Design review of a nanobody against a Methanoregulaceae response regulator receiver protein

The nanobody covered a mostly polar patch on a response regulator receiver protein from Methanoregulaceae. There the end of a helix ran into a loop, and a second loop lay alongside, together offering exposed backbone and two aspartates.

Target sequence: MRPPLKIFYMEDDSQLADLLDCRLKKLGYDVCGHADNAGAAVDGIRTSEPDIALLDIELQGRNEGIAVGDYLLNNTDIPFVYMTGHDESEILEQARRTVPDGFLLKPFDERQLRVAVEMAMRKD

Starting nanobody: EVQLVESGGGLVQTGDSLRLSCAASGSTDGIDIMAWFRQAPGKQRELVARVSDKGRLKYADFAKVRFTISRDTAKQTVYLQMSSLRPEDTAVYYCAVRRRGTWYWGQGTQVTVSS

Predicted complex (target, then binder):
Amino acid sequence: MRPPLKIFYMEDDSQLADLLDCRLKKLGYDVCGHADNAGAAVDGIRTSEPDIALLDIELQGRNEGIAVGDYLLNNTDIPFVYMTGHDESEILEQARRTVPDGFLLKPFDERQLRVAVEMAMRKD
Amino acid sequence: EVQLVESGGGLVQTGDSLRLSCAASGSTDGIDIMAWFRQAPGKQRELVARVSDKGRLKYADFAKVRFTISRDTAKQTVYLQMSSLRPEDTAVYYCAVRRRGTWYWGQGTQVTVSS
Repeated sequence: MRPPLKIFYMEDDSQLADLLDCRLKKLGYDVCGHADNAGAAVDGIRTSEPDIALLDIELQGRNEGIAVGDYLLNNTDIPFVYMTGHDESEILEQARRTVPDGFLLKPFDERQLRVAVEMAMRKD
Repeated sequence: EVQLVESGGGLVQTGDSLRLSCAASGSTDGIDIMAWFRQAPGKQRELVARVSDKGRLKYADFAKVRFTISRDTAKQTVYLQMSSLRPEDTAVYYCAVRRRGTWYWGQGTQVTVSS
């Protein structure tokens, strides 16, 4: 038996978080945790041991998502995908330096979400 | 407690290939990531590529097409095959391994690519 992928997400807007949670569950994923700030995200990821993390770059008007990506790069083997709006190229360059497994441009639909997760989980 | 011995750096021409190697010795149990980083003058150290003990690969964007990381688990050795080298690849290349949550670093090997 193959259990569904465990997904952790970081999103500080509660309505967007509820929508994302709903979409992930509809796609058959196991939402194992979420957080609305970088410190809680790191703690939650350590505790829940997800298969993949989805990280909003812009939290509370700051780029705290990149700090979580940096943590994941240096401390885990967990794939991660940034969720981002229309950001400055400097912010995107900072994000790229954390070597994410993808970017998901807001707004996105369920198909785009599923494709991003599937591509991030590829090993070849 | 982990010793890293790097080799393969040098001066090459644009378009050339190089193969870097790094052997880990000492307390090598519990190594879960082997990696190459680089640091060009005046720039921050950046990941080039890494491979986990589960075989998962990660490449920086600049390395995806031109560089290949591989490991020989029996020898605890990690390699970086670099091809189509460009002047912007000029940097000190560092071997690194993570063992039980701690990173260990090699001394670095200079790669210089002339135009």

All structures and outcomes described here were computed predictions, and none was measured in a laboratory. Numbering is sequential along each chain and follows no antibody scheme.

At the start, the binder's CDR2 surrounded target Asp77 with Arg50, Ser52 and Arg56, while Lys58 reached target Val99 and Asp101. Framework Leu47 also rested on that valine. From CDR3, Arg98 and Trp103 hydrogen-bonded to the target backbone around Asn74.

The first candidate combined Ile33Met in CDR1 with Gly101Glu in CDR3 and was predicted to be beneficial. Methionine packed against target Thr76, which isoleucine had only grazed, while the glutamate found no steady partner in this pose. The closer packing may have helped, though the two effects were not separated. Both substitutions were carried forward in the current lead.

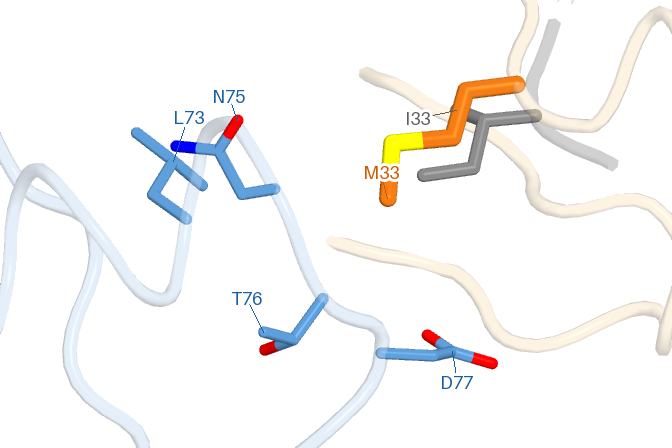
Ile33Met beside target Leu73, Asn75, Thr76 and Asp77, with the old side chain gray, the new one orange and target residues blue. Here and below, any dashes link polar atoms that lie close in one sampled model; a bond that most other predictions lack is treated as absent in the text.

Leu57Lys in CDR2 was predicted to be neutral. Lysine gave up the leucine's contact with target Asp124, and binder Met33 came away from target Thr76. Neither contact seemed essential at this stage, and the lead stayed as it was.

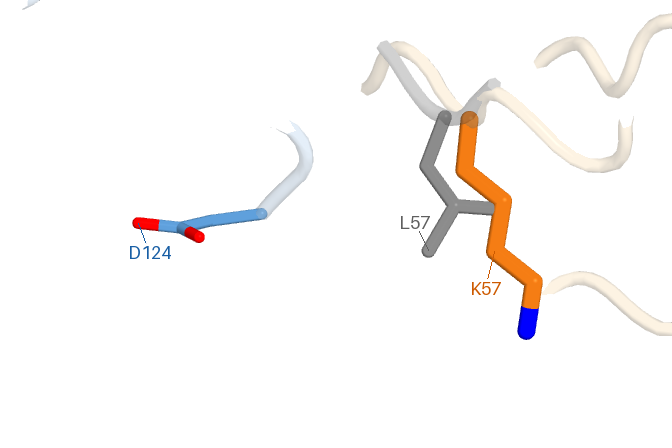
Leu57Lys near target Asp124.

Pairing Met33Leu with Arg56Trp was predicted to be severely damaging, and no reliable complex emerged. Arg56 had formed salt bridges with target Asp77 and Asp101, which tryptophan cannot make, but the loss of methionine beside target Thr76 could also have contributed.

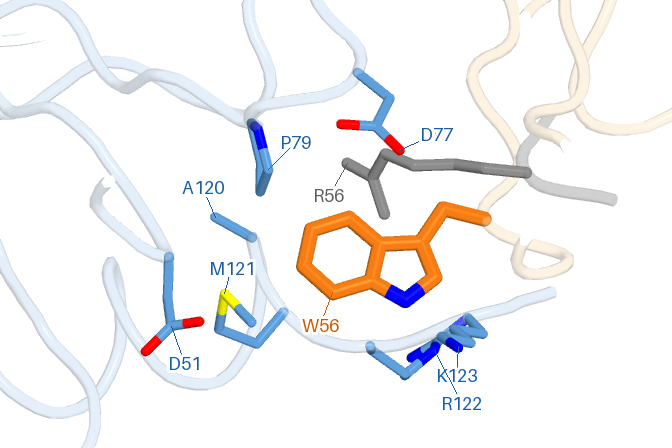
Arg56Trp with nearby target residues, including Asp77, Pro79 and Lys123.

Ser52Gln with Arg98Met was predicted to be strongly deleterious. Serine had hydrogen-bonded to target Asp77, while arginine had bonded to the backbone of target Asn74 and lain against Asn75. The candidate could not be placed with confidence, and either change might have been responsible.

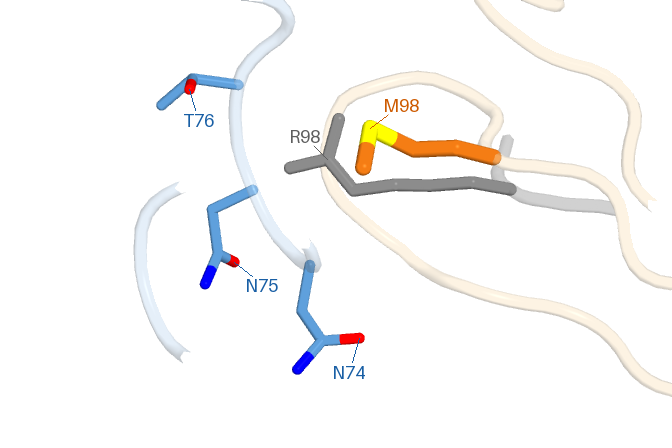
Arg98Met beside target Asn74, Asn75 and Thr76.

Asp32Pro in CDR1, together with Leu57Tyr, was predicted to be highly advantageous. Neither new residue held a steady target contact, but the surrounding interface shifted. Binder Lys58 gained packing against target Leu73, and binder Arg98 now lay against target Asn74 and hydrogen-bonded to Asn75. Meanwhile, binder Leu47 left target Val99, and binder Arg56 lost its salt bridge to target Asp77 and its contact with Pro79. Proline may have stiffened CDR1, although the contacts did not establish which substitution mattered. This candidate became the current lead.

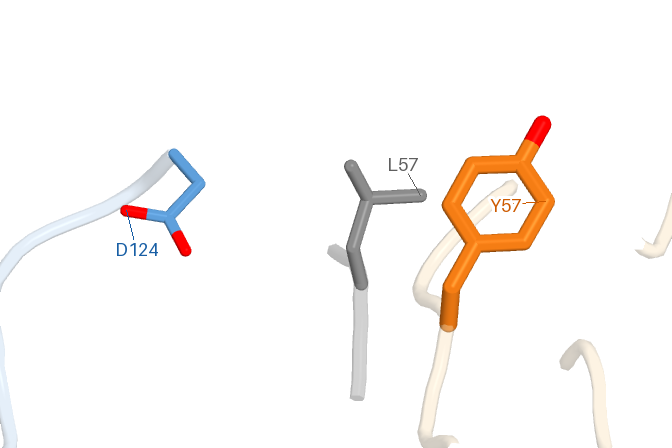
Leu57Tyr near target Asp124.

Arg56Val was predicted to be tolerated. Valine preserved the packing against target Asp77 and removed a positive charge close to target Lys123. The arginine's charge thus appeared dispensable in this lead, but the substitution offered no gain and was not kept.

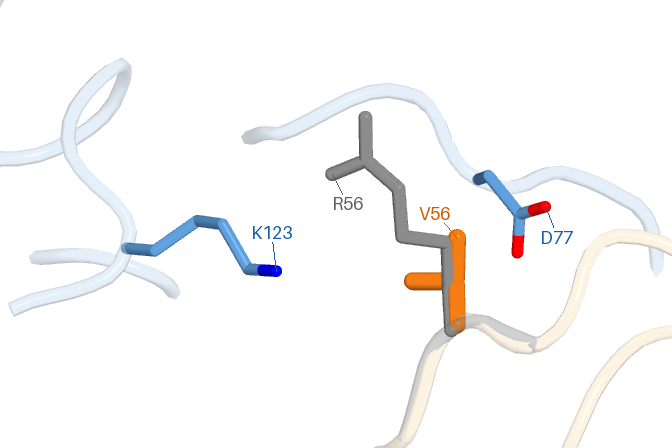
Arg56Val with target Asp77 and Lys123.

For Ser52Asp, the prediction was strongly deleterious, with no dependable pose. The hydroxyl that had bonded to target Asp77 was replaced by a larger carboxylate, which normally cannot donate that bond and would probably repel its partner.

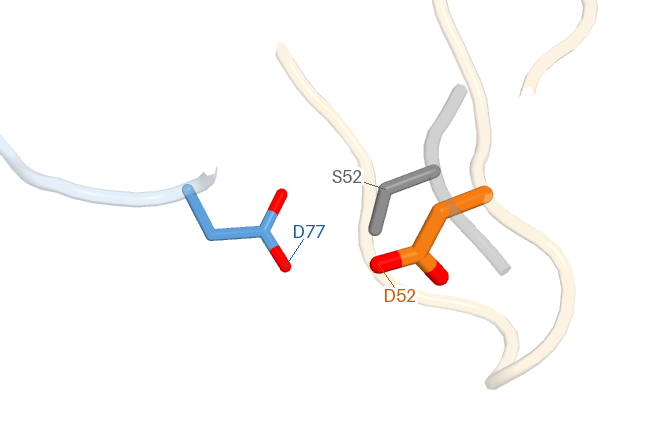
Ser52Asp beside target Asp77.

Ser52Tyr was predicted to be severely damaging and left the binder's placement uncertain. Tyrosine retains a hydroxyl but carries it beyond a bulky ring, probably too far out to reproduce the serine's bond to target Asp77.

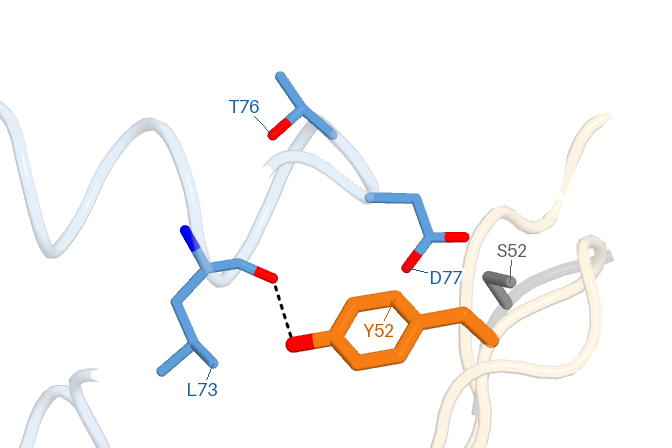
Ser52Tyr with target Leu73, Thr76 and Asp77.

The combination of Met33Tyr and Arg98Ser was predicted to be highly deleterious. Tyrosine added hydrogen bonds to the target backbone from Asn75 to Asp77, and binder Trp103 gained one at target Asn74. Serine, however, only brushed Asn74 and lost the arginine's bond to Asn75. That loss may have outweighed the new bonds, or the tyrosine may have carried its own cost.

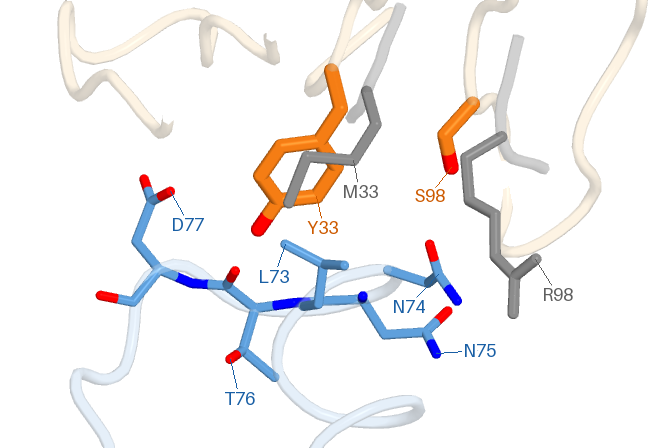
Met33Tyr and Arg98Ser along target residues Leu73 to Asp77.

Met33Ile with Glu101Gly, a return to the starting residues, was predicted to be damaging. In the current lead, binder Glu101 had come to form a salt bridge with target Arg46, a hydrogen bond with Tyr71 and packing against Asn75. Glycine kept only a faint touch on Asn75. Isoleucine still met target Asn74 and Asn75 but, unlike methionine, missed Thr76. The result supported keeping the pair without dividing the credit.

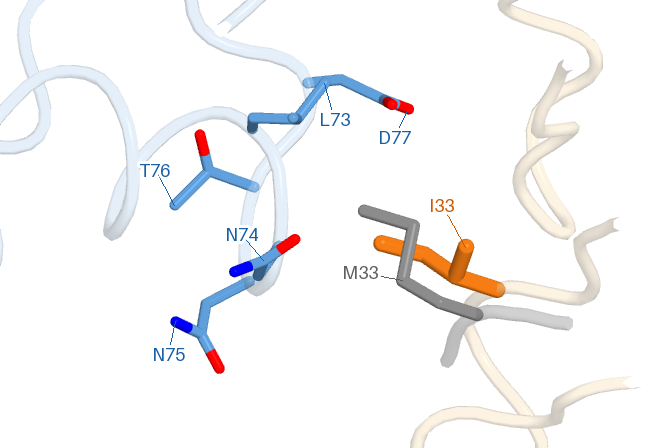
Met33Ile along target residues Leu73 to Asp77.

Met33Asn with Glu101Gln was predicted to be strongly deleterious, and no trustworthy pose was found. Asparagine is shorter and more polar than the methionine that had lain along target Asn74 to Thr76, and glutamine lacks the charge to pair with target Arg46. Either difference could have mattered.

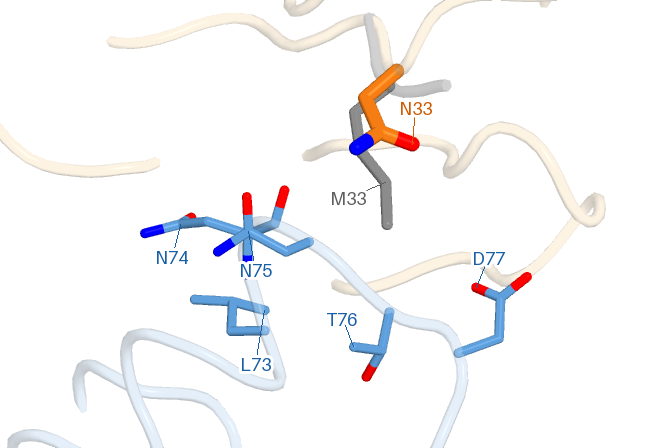
Met33Asn, laid onto the earlier design's pose, with target residues Leu73 to Asp77.

Ser52Arg was predicted to be very damaging. Arginine formed a salt bridge with target Asp77, and binder Leu47 regained target Val99, but binder Met33 lost its packing on target Asn75 and Thr76. The long side chain seemed to displace the binder, at a cost that complementary charge did not repay.

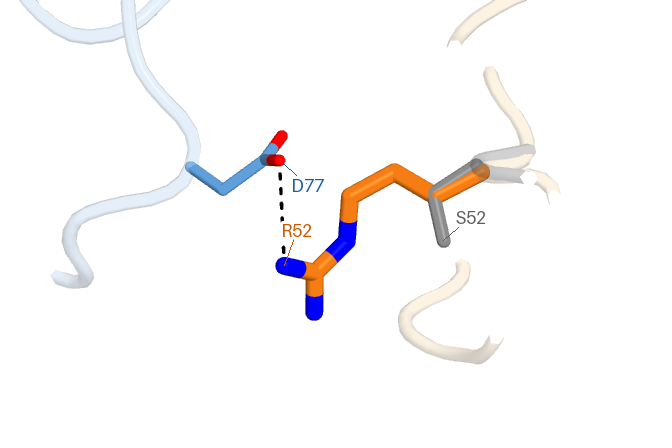
Ser52Arg beside target Asp77, with the old binder laid onto the new pose.

The prediction for Lys54His in CDR2 was neutral. Both side chains only skimmed target Asp77, consistent with a position at the rim of the interface. Lysine was retained.

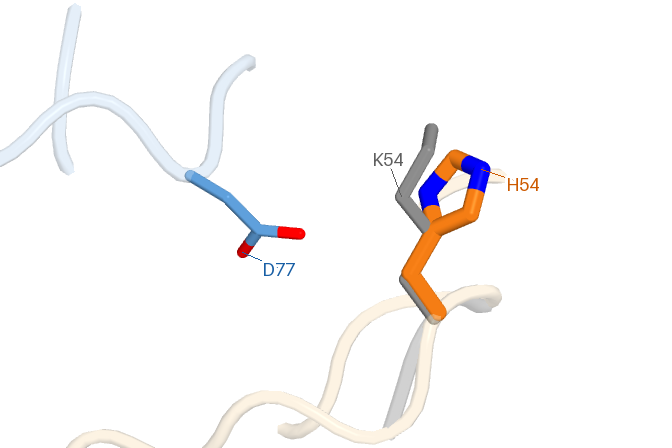
Lys54His near target Asp77.

Glu101Phe was predicted to be severely deleterious. The ring packed against target Tyr71 and Asn75, but the salt bridge to Arg46 and the hydrogen bond to Tyr71 disappeared. Binder Met33 also lost contact with target Asn75. This single substitution suggested that packing could not replace the glutamate's polar interactions.

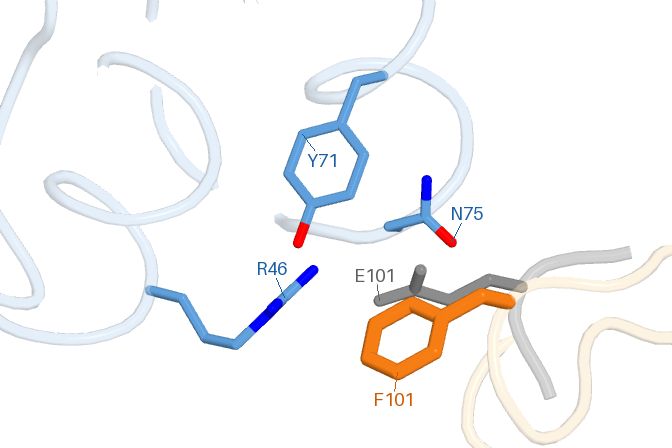
Glu101Phe with target Arg46, Tyr71 and Asn75.

Glu101Trp was predicted to be highly damaging and yielded no convincing complex. Like phenylalanine, tryptophan put an uncharged ring where a carboxylate had engaged target Arg46 and Tyr71, and its greater bulk may have been harder to accommodate.

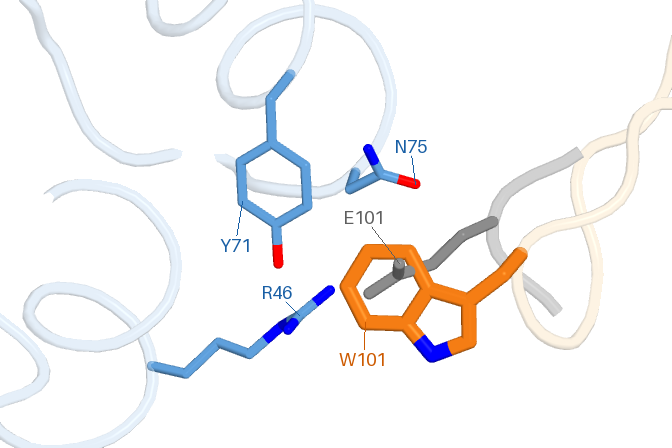
Glu101Trp, laid onto the earlier design's pose, with target Arg46, Tyr71 and Asn75.

With Ser52Leu, the prediction was strongly deleterious and the pose unresolved. Leucine's side chain cannot hydrogen-bond to target Asp77. Acidic, aromatic, basic and aliphatic replacements had now all fared badly, suggesting that the position needed a small hydrogen-bond donor.

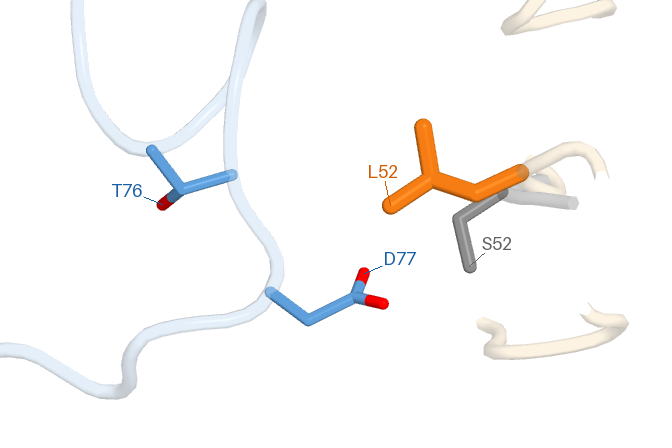
Ser52Leu beside target Thr76 and Asp77.

Arg50Lys with Arg56Phe was predicted to be severely damaging. Lysine kept the backbone bonds to target Leu73 and Thr76 but lost the salt bridge to Asp77, against which phenylalanine still packed. Binder Met33 also lost its packing along target Asn74 to Thr76. Since valine had been tolerated at position 56, Arg50Lys was the likelier cause, though it was not tested alone.

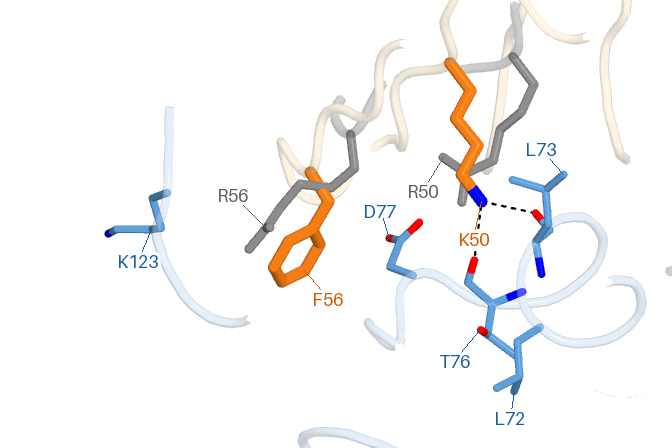
Arg50Lys and Arg56Phe with target Leu72, Leu73, Thr76, Asp77 and Lys123.

Tyr59Val in CDR2 was predicted to be advantageous. Both residues made only marginal contact with target Val99, so the contacts did not explain the gain. The substitution was kept.

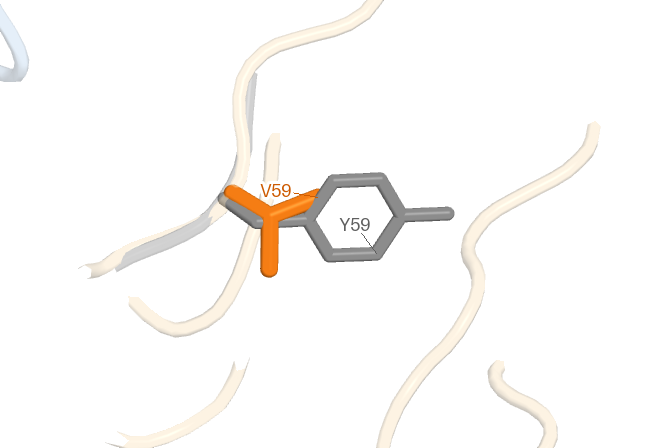
Tyr59Val, with no target residue close enough to be drawn.

The best design overall carried Asp32Pro, Ile33Met, Leu57Tyr, Tyr59Val and Gly101Glu. Together they were predicted to be highly beneficial relative to the start, and the interface was modelled with confidence.

Final nanobody: EVQLVESGGGLVQTGDSLRLSCAASGSTDGIPMMAWFRQAPGKQRELVARVSDKGRYKVADFAKVRFTISRDTAKQTVYLQMSSLRPEDTAVYYCAVRRRETWYWGQGTQVTVSS

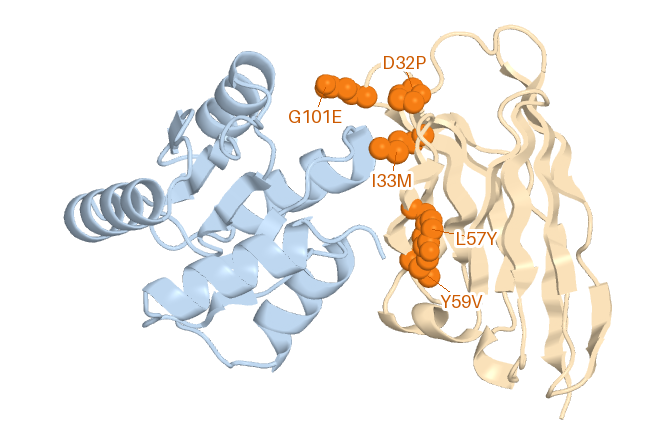
The whole final complex, with the target pale blue, the binder pale orange and side chains that differ from the start as orange spheres.

The predictions favored a binder that met target Asp77 with an arginine at position 50, also bonded to the neighboring backbone, and a small serine at 52. Along target Asn74 to Thr76, they favored the flexible packing of binder Met33, supported by Arg98 and Trp103, although these were never varied alone. Binder position 101 did best as a glutamate facing target Arg46 and Tyr71, while binder Lys58, also untested, paired with target Asp101 and packed against Leu73 and Val99. The binder's Pro32 and Tyr57, as a pair, and Val59 appeared to help indirectly, and positions 54 and 56 allowed some variation. The predictions argued against enlarging Ser52 or putting an aromatic ring at 101 and, less certainly, against replacing Arg50 or Arg98, even when a candidate gained new contacts in exchange.